User: The binder covers a patch of strands and loops, rich in charged side chains, on a DUF4926 domain-containing protein from Cytophagia.
The target sequence: MFGLFKKKKKEEGPRQILDINGMPIEVGGKVKALRYDLGVCTVELEGKEYFYVSDESGQKVSFTKFFDAATKNQKVEVV
The starting antibody Fv, numbered sequentially along each chain: VH: EVQLVESGGGLVQPGGSLRLSCAASGFTFSSDRMVWVRQAPGKGLEWVAFISYSGKYKYYADTMKGRFTISRDNSKNTLYLQMNSLRAEDTAVYYCTRDNLGTDLLDVWGQGTLVTVSS VL: DIQMTQSPSSLSASVGDRVTITCSASSSNSNLYWYQQKPGKSPKPWIYRATNLVSGVPSRFSGSGSGTDFTLTISSLQPEDFATYYCQHRHGQKRTFGQGTKVEIK

Predicted complex (target, then binder):
């Protein structure tokens, strides 16, 4: 039964990027950074690259610096 | 009621200096980021400067760097703009505005204060 | 630096018309805001993060777009909508305004 139901291949848009708790991260949204003492950040997209930008300092750090290998999610918390 | 009131505008000669003040009331000033925006007569809006809620971090438009200084005194609920080496093209109405921490909207604006730089 | 281009720079329309204003950024970002300004008055916050109406903004207004291209739409223009509308992009702690679109009622 289960092996016979084949999903149609879909053209999907960009996969949701998730915080440490599995919550979706949205461009323009707010997250609390769990690294680099950034505090609350705004999520920004520049071209095809994603960044966390500290609301206090304006310090900008790439999403690539926040990857958590254990969860495969971002080491931030959506606020 | 949430209010921002600018003062300190006036007529000044090229090369002169002027200090603008913005008095805040009706909200927790020390928890909000602040921005100066200006508008030359008959022209559009132009961002001038940003200051973080602690006053520690400051950003300026490129054309104002080295000439203008944003500052705040959280104990007095007051925002400042020190303008030095003024030029004719600095003639504008200067608005202080609140950068809302949740939405990043410039959500509260003062009435503006006119700065005229002319011989 | 991010450059913002609004189009058109001015327009005239009749009461009841659908009005569309566009704002284009030189690079992709969705941190876009709209402000309304009437002559002799301070700007008013209007739309935040592209699509969210500020409280008190009439429902005939809407915002849309993402990436580099954004639109403010008035579904049925009213006499009180005569104003200049500015888009504004936020990049880090810096902000860039479009040049404005003046909406005139015929």
């Amino acid at each position: 039964m289960f092996g016979l139901f084949k999903k149609k291949k879909k053209e999907e848009g960009p996969r949701q990027i998730l915080d440490i708790n599995g919550m979706p991260i949205e461009v323009g949204g707010k997250v609390k950074a769990l690294r680099y003492d950034l505090g609350v950040c705004t999520v920004e997209l520049e071209g095809k690259e994603y960044f966390y930008v500290s609301d206090e300092s304006g310090q900008k750090v790439s999403f690539t610096k926040f990857f958590d290998a254990a969860t495969k999610n971002q080491k931030v918390e959506v606020v | 009621e949430v209010q921002l009131v600018e003062s300190g505008g006036g007529l000044v000669q090229p090369g002169g200096s002027l200090r603008l003040s913005c008095a805040a009331s009706g909200f927790t000033f020390s928890s909000d980021r602040m921005v100066w925006v200006r508008q030359a007569p008959g022209k559009g809006l132009e961002w001038v400067a940003f200051i973080s809620y602690s006053g520690k971090y400051k950003y300026y438009a490129d054309t104002m760097k080295g000439r203008f200084t944003i500052s705040r005194d959280n104990s007095k609920n007051t925002l400042y703009l020190q303008m030095n080496s003024l030029r004719a093209e600095d003639t504008a109405v200067y608005y202080c505005t609140r950068d809302n921490l949740g939405t990043d909207l410039l959500d509260v604006w003062g009435q503006g204060t006119l700065v005229t730089v002319s011989s | 630096d991010i450059q913002m281009t609004q189009s058109p720079s001015s327009l005239s329309a009749s009461v009841g018309d659908r009005v569309t204003i566009t704002c284009s950024a030189s690079s992709s970002n969705s941190n876009l805001y709209w402000y309304q300004q009437k002559p002799g008055k301070s700007p008013k916050p209007w739309i935040y993060r592209a699509t969210n109406l500020v409280s008190g903004v009439p429902s005939r207004f809407s915002g849309s777009g993402s990436g580099t291209d954004f639109t403010l739409t008035i579904s049925s223009l009213q006499p009180e909508d005569f104003a200049t509308y500015y888009c504004q992009h936020r990049h880090g702690q810096k902000r860039t305004f479009g040049q404005g679109t003046k909406v005139e009622i015929k």
How do they meet?

Advisor: Every structure and binding outcome here is a prediction from modeled complexes, not a measurement. Heavy CDR-H2 surrounds target E56 and S57, heavy R33 and D104 pair with target D55 and K30, and light CDR-L3 reaches target E44, E46 and G58.

User: Does heavy R33→T + light H91→S strengthen binding?

Advisor: No, predicted binding gets much weaker, and no reliable pose emerges. Heavy R33 salt-bridges target D55 and light H91 hydrogen-bonds to target E46; the shorter, neutral replacements may reach neither.

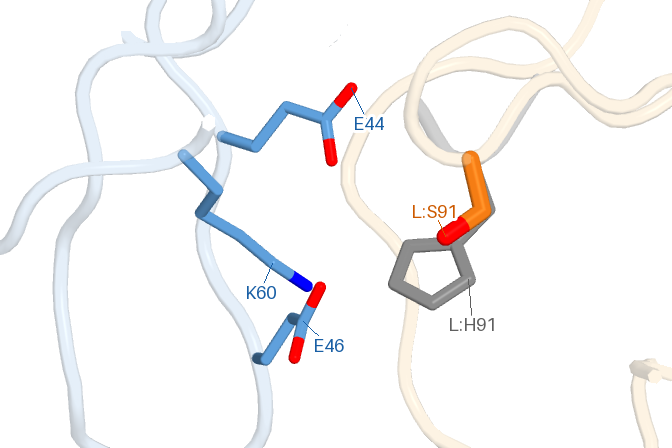
Light H91→S near target E44, E46 and K60, with the old side chain gray, the new one orange and target residues blue. Dashes in these pictures mark polar contacts in a single prediction; some don't hold up in repeat predictions, and the text doesn't count them.

User: Tell me whether heavy G102→R + light N31→L binds better or worse.

Advisor: Better, as modeled, so this becomes the parent sequence. Light L31 in CDR-L1 packs against target E44, which asparagine only grazes, while heavy 102 stays marginal to target K30. Light R90 also gains a salt bridge to target D55. These gains may outweigh two lost heavy-chain hydrogen bonds.

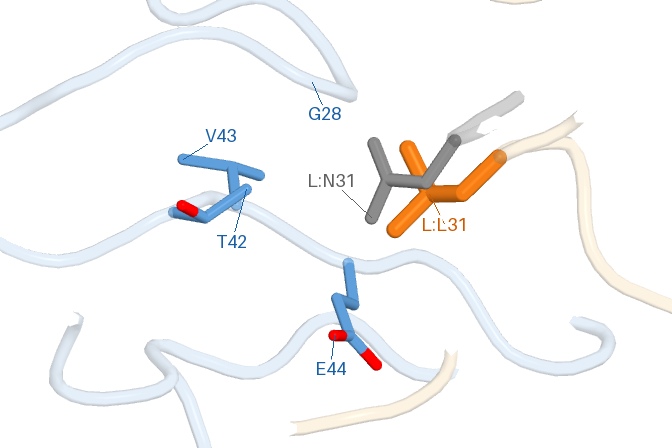
Light N31→L beside target G28, T42, V43 and E44.

User: Does heavy R102→N + heavy D104→T enhance affinity?

Advisor: No, predicted affinity is greatly diminished, and the placement is uncertain. Both sit in CDR-H3. Heavy R102 makes little contact, but threonine cannot replace heavy D104's salt bridge to target K30, a plausible cause.

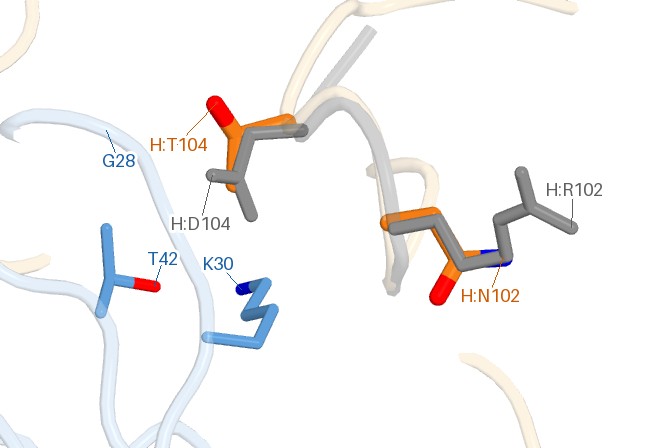
Heavy R102→N + heavy D104→T near target G28, K30 and T42.

User: Is heavy F50→G + light R90→E a neutral change?

Advisor: No, it is predicted to be highly detrimental, with no dependable pose. Glutamate probably repels target E44 and D55, which light R90 bridges. Heavy F50 only brushes target D55, though its ring may support neighboring loops.

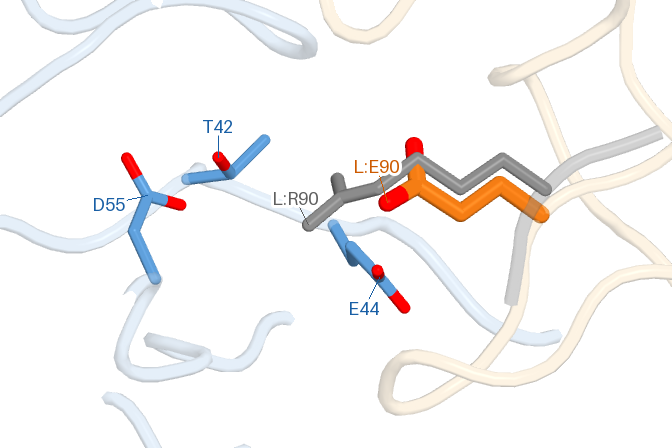
Light R90→E near target T42, E44 and D55.

User: True or false: heavy R33→T + light G92→S changes binding very little.

Advisor: False; modeled binding deteriorates, and the pose is unresolved. Light G92 bonds to target E44 through its backbone, which serine could also do. Suspicion falls on again removing heavy R33's salt bridge to target D55.

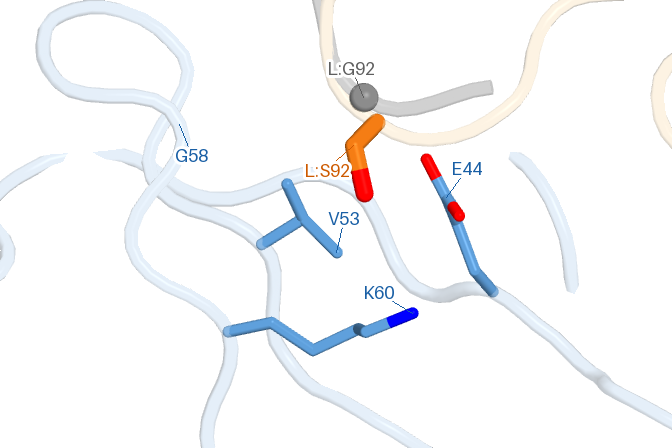
Light G92→S near target E44, V53 and K60.

User: Does heavy D104→P + light L31→N tighten the hold?

Advisor: No, it is predicted to loosen sharply, leaving no trustworthy pose. Light 31 gives up leucine's packing on target E44, but merely returns to its starting residue. Proline seems costlier, removing the charge facing target K30 and constraining CDR-H3.

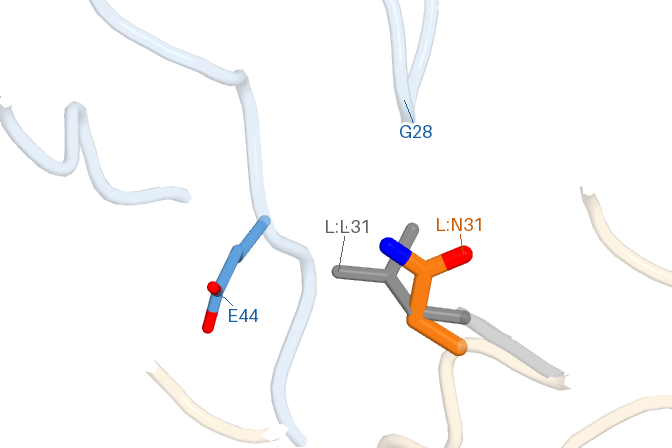
Light L31→N, laid onto the earlier design's pose, near target G28 and E44.

User: Is heavy L101→S + light Q93→L better or worse?

Advisor: Better in the predictions, and both substitutions carry forward. Heavy 101 keeps its backbone bond to target K30. Light 93 trades a hydrogen bond to target D55's backbone for broader packing over D55, S57 and G58, and heavy R33 regains its own bond to that backbone. Leucine may fit this loop more snugly.

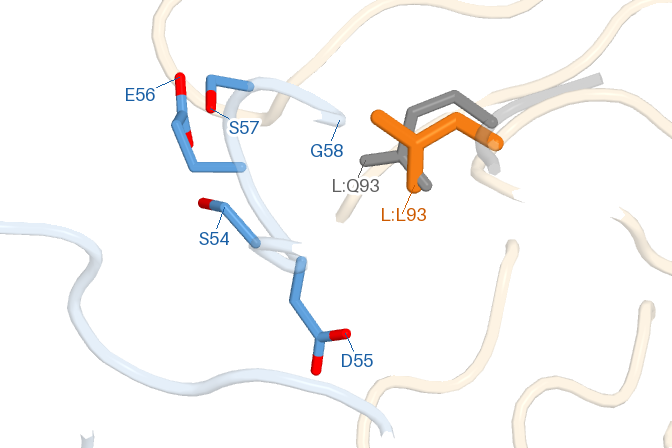
Light Q93→L beside target D55, S57 and G58.

User: Does heavy S101→W + heavy D104→Y show enhanced affinity?

Advisor: No, computed affinity falls steeply. Tryptophan packs on target K30, and tyrosine hydrogen-bonds to target T42 and D55. However, the salt bridge to K30 disappears, as do light R90's bridge to D55 and light G92's bond to E44. Added bulk apparently cannot compensate.

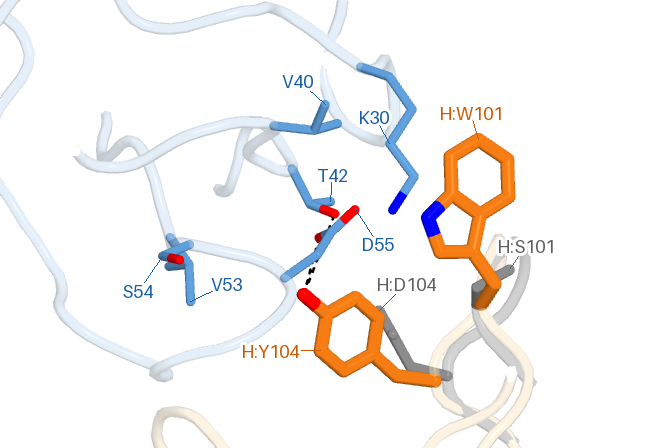
Heavy S101→W + heavy D104→Y near target K30, T42 and D55, with the old binder laid onto the new pose.

User: Is light L31→K + light L93→Y neutral?

Advisor: No, it is very detrimental in the model, which finds no convincing pose. The leucines pack against target E44 and the D55–G58 loop; a charged chain and a larger ring may fit those spots poorly.

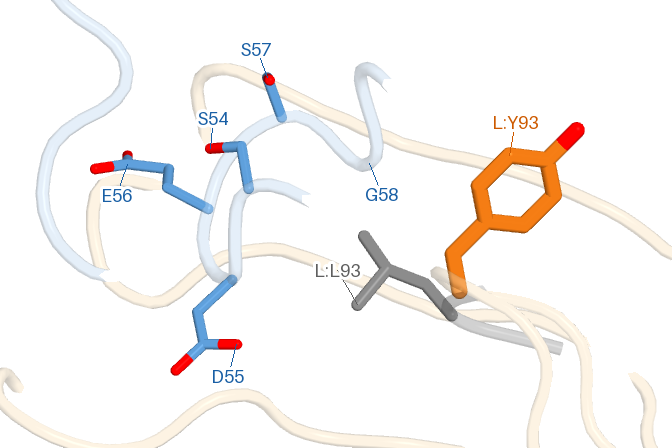
Light L93→Y near target D55, S57 and G58.

User: True or false: heavy S52→K + light S28→T makes little difference.

Advisor: False; predicted binding deteriorates badly, without a settled pose. Light S28 only skims target L45 to G47. Heavy S52 hydrogen-bonds to target E56, where lysine may be too long despite its complementary charge.

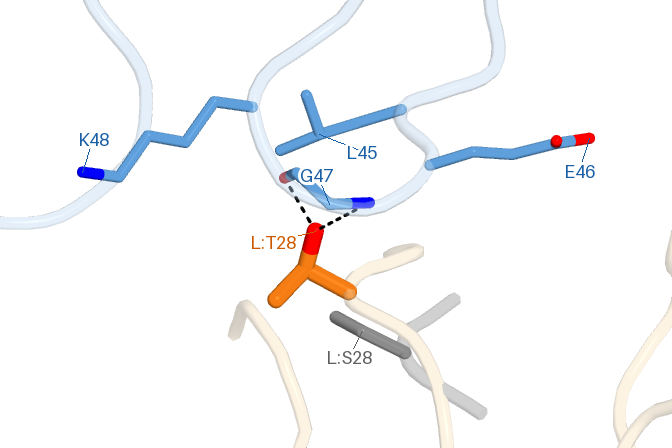
Light S28→T near target L45, E46 and G47.

User: Does light H91→Y + light G92→H strengthen binding?

Advisor: No, predicted binding stays roughly level, so the parent sequence stands. Tyrosine bonds to target E46, whereas light H91 here only grazes target E44. Light H92 adds a bond to E44 and packs on target V53 and K60. Heavy S101 loses its bond to target K30, perhaps offsetting these gains.

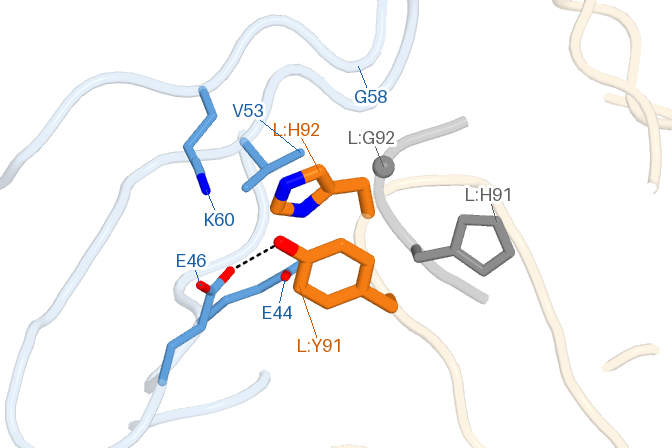
Light H91→Y + light G92→H near target E44, E46, V53 and K60.

User: Tell me whether light R90→Y + light G92→S binds better or worse.

Advisor: Better, by prediction, making this the parent sequence. Serine keeps the backbone bond to target E44 and adds hydrogen bonds to target E44 and K60. Tyrosine makes little contact, dropping arginine's bridge to target D55 but also its likely repulsion with target K30. Either substitution could be responsible.

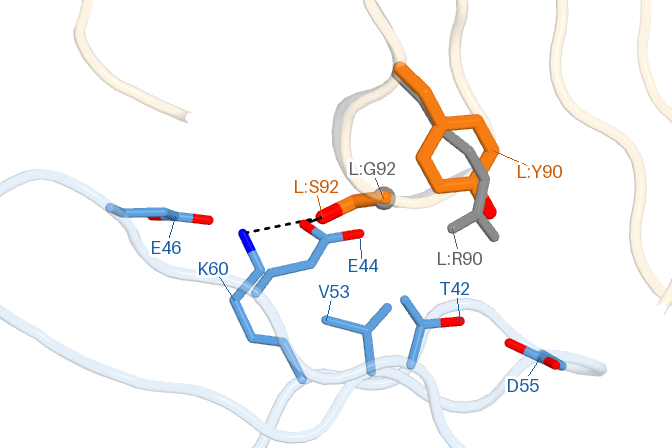
Light R90→Y + light G92→S near target E44, D55 and K60.

User: Does light S30→V + light S92→H enhance affinity?

Advisor: No, expected affinity is diminished. Light 30 makes no lasting contact either way. Histidine packs on target V53 and K60 and bonds to target E46, but serine's side-chain bonds to E44 and K60 go, as does light H91's bond to E46. That exchange seems unfavorable.

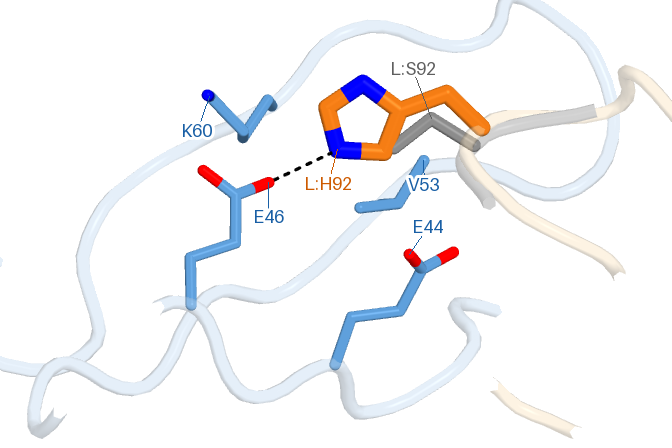
Light S92→H near target E44, E46, V53 and K60.

User: Is heavy R33→K + heavy S52→T neutral?

Advisor: No, it is predicted to be strongly detrimental. Threonine preserves the contacts with target E56. Lysine keeps the salt bridge to target D55 but loses arginine's packing and its bond to D55's backbone, and light L93 slips off D55. Charge alone appears insufficient.

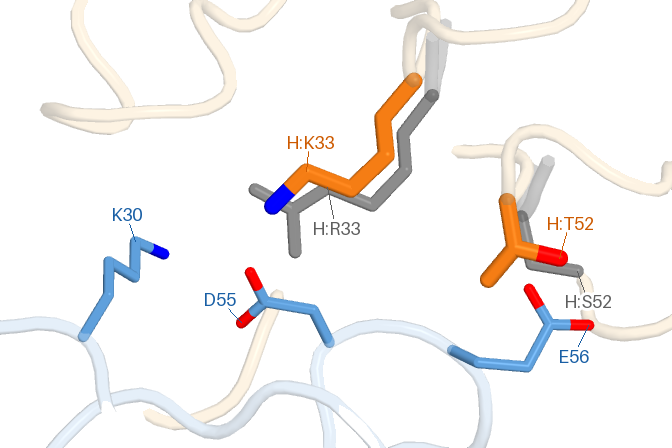
Heavy R33→K + heavy S52→T near target K30, D55 and E56.

User: True or false: heavy S52→G + light L31→R hardly affects binding.

Advisor: False; computed binding deteriorates substantially. Light R31 gains a salt bridge to target E44 but loses leucine's packing on target V27. Glycine lacks the hydroxyl that holds target E56. These losses probably outweigh the new charge pair.

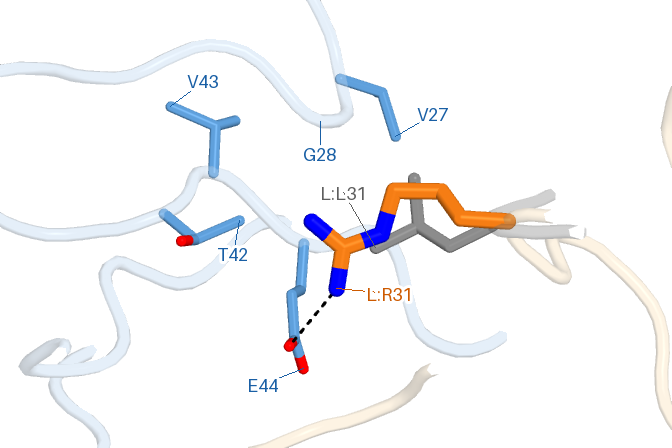
Light L31→R near target V27, G28 and E44.

User: Does heavy Y57→L + light L31→S strengthen the hold?

Advisor: No, the predicted hold is far weaker, and the binder sits differently. Heavy 57 leaves target E56 and S57 for target V79, while light 31 loses its packing on target V27 and G28. Both larger side chains may help position the binder.

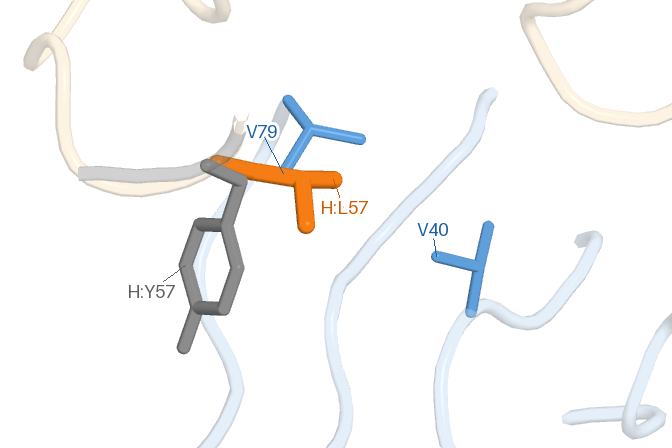
Heavy Y57→L near target V40 and V79, with the old binder laid onto the new pose.

User: Is light S28→K + light L31→F better or worse?

Advisor: Worse, as modeled. Lysine loses serine's faint contact with target L45 and G47, while phenylalanine keeps the packing on target V27 and G28 and adds E44. The contacts do not explain the decline.

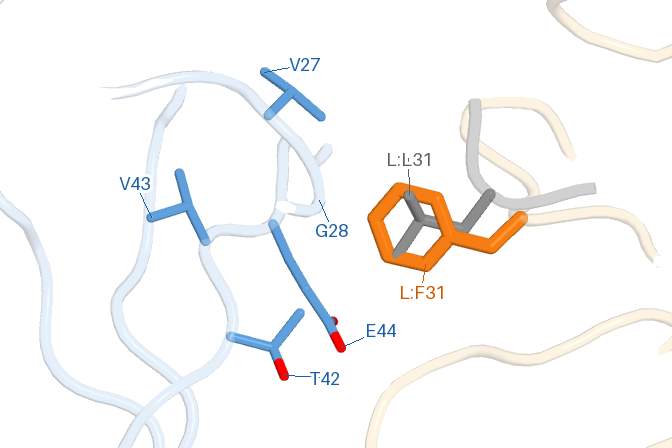
Light L31→F beside target V27, G28 and E44.

User: Which design is best overall, and what does this target want?

Advisor: The best carries heavy L101→S + heavy G102→R + light N31→L + light R90→Y + light G92→S + light Q93→L. It is predicted to bind far better than the start, with moderate confidence in its interface.
Its sequence: VH: EVQLVESGGGLVQPGGSLRLSCAASGFTFSSDRMVWVRQAPGKGLEWVAFISYSGKYKYYADTMKGRFTISRDNSKNTLYLQMNSLRAEDTAVYYCTRDNSRTDLLDVWGQGTLVTVSS VL: DIQMTQSPSSLSASVGDRVTITCSASSSNSLLYWYQQKPGKSPKPWIYRATNLVSGVPSRFSGSGSGTDFTLTISSLQPEDFATYYCQHYHSLKRTFGQGTKVEIK

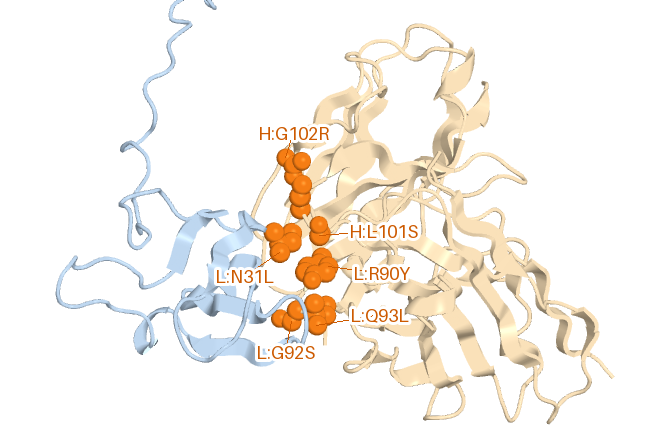
The final complex, target pale blue and binder pale orange, with side chains that differ from the start as orange spheres.

Substitutions come in pairs, so individual preferences remain inferences. The predictions favor arginine at heavy 33 for target D55, and aspartate at heavy 104 for target K30. Around target E56 and S57, they favor small hydroxyl side chains at heavy 52 and 54, flanked by tyrosines at heavy 53, 57 and 59.

On the light chain, they favor leucine at 31 against target V27 and G28, leucine at 93 against target D55 and G58, serine at 92 between target E44 and K60, and a hydrogen-bonding ring at 91 for target E46. Neutral tyrosine is accommodated at light 90.

They argue against disturbing the two heavy-chain salt bridges, replacing heavy S52, placing an acid at light 90, or swapping the light-chain leucines for charged, smaller or aromatic residues, even when that adds contacts.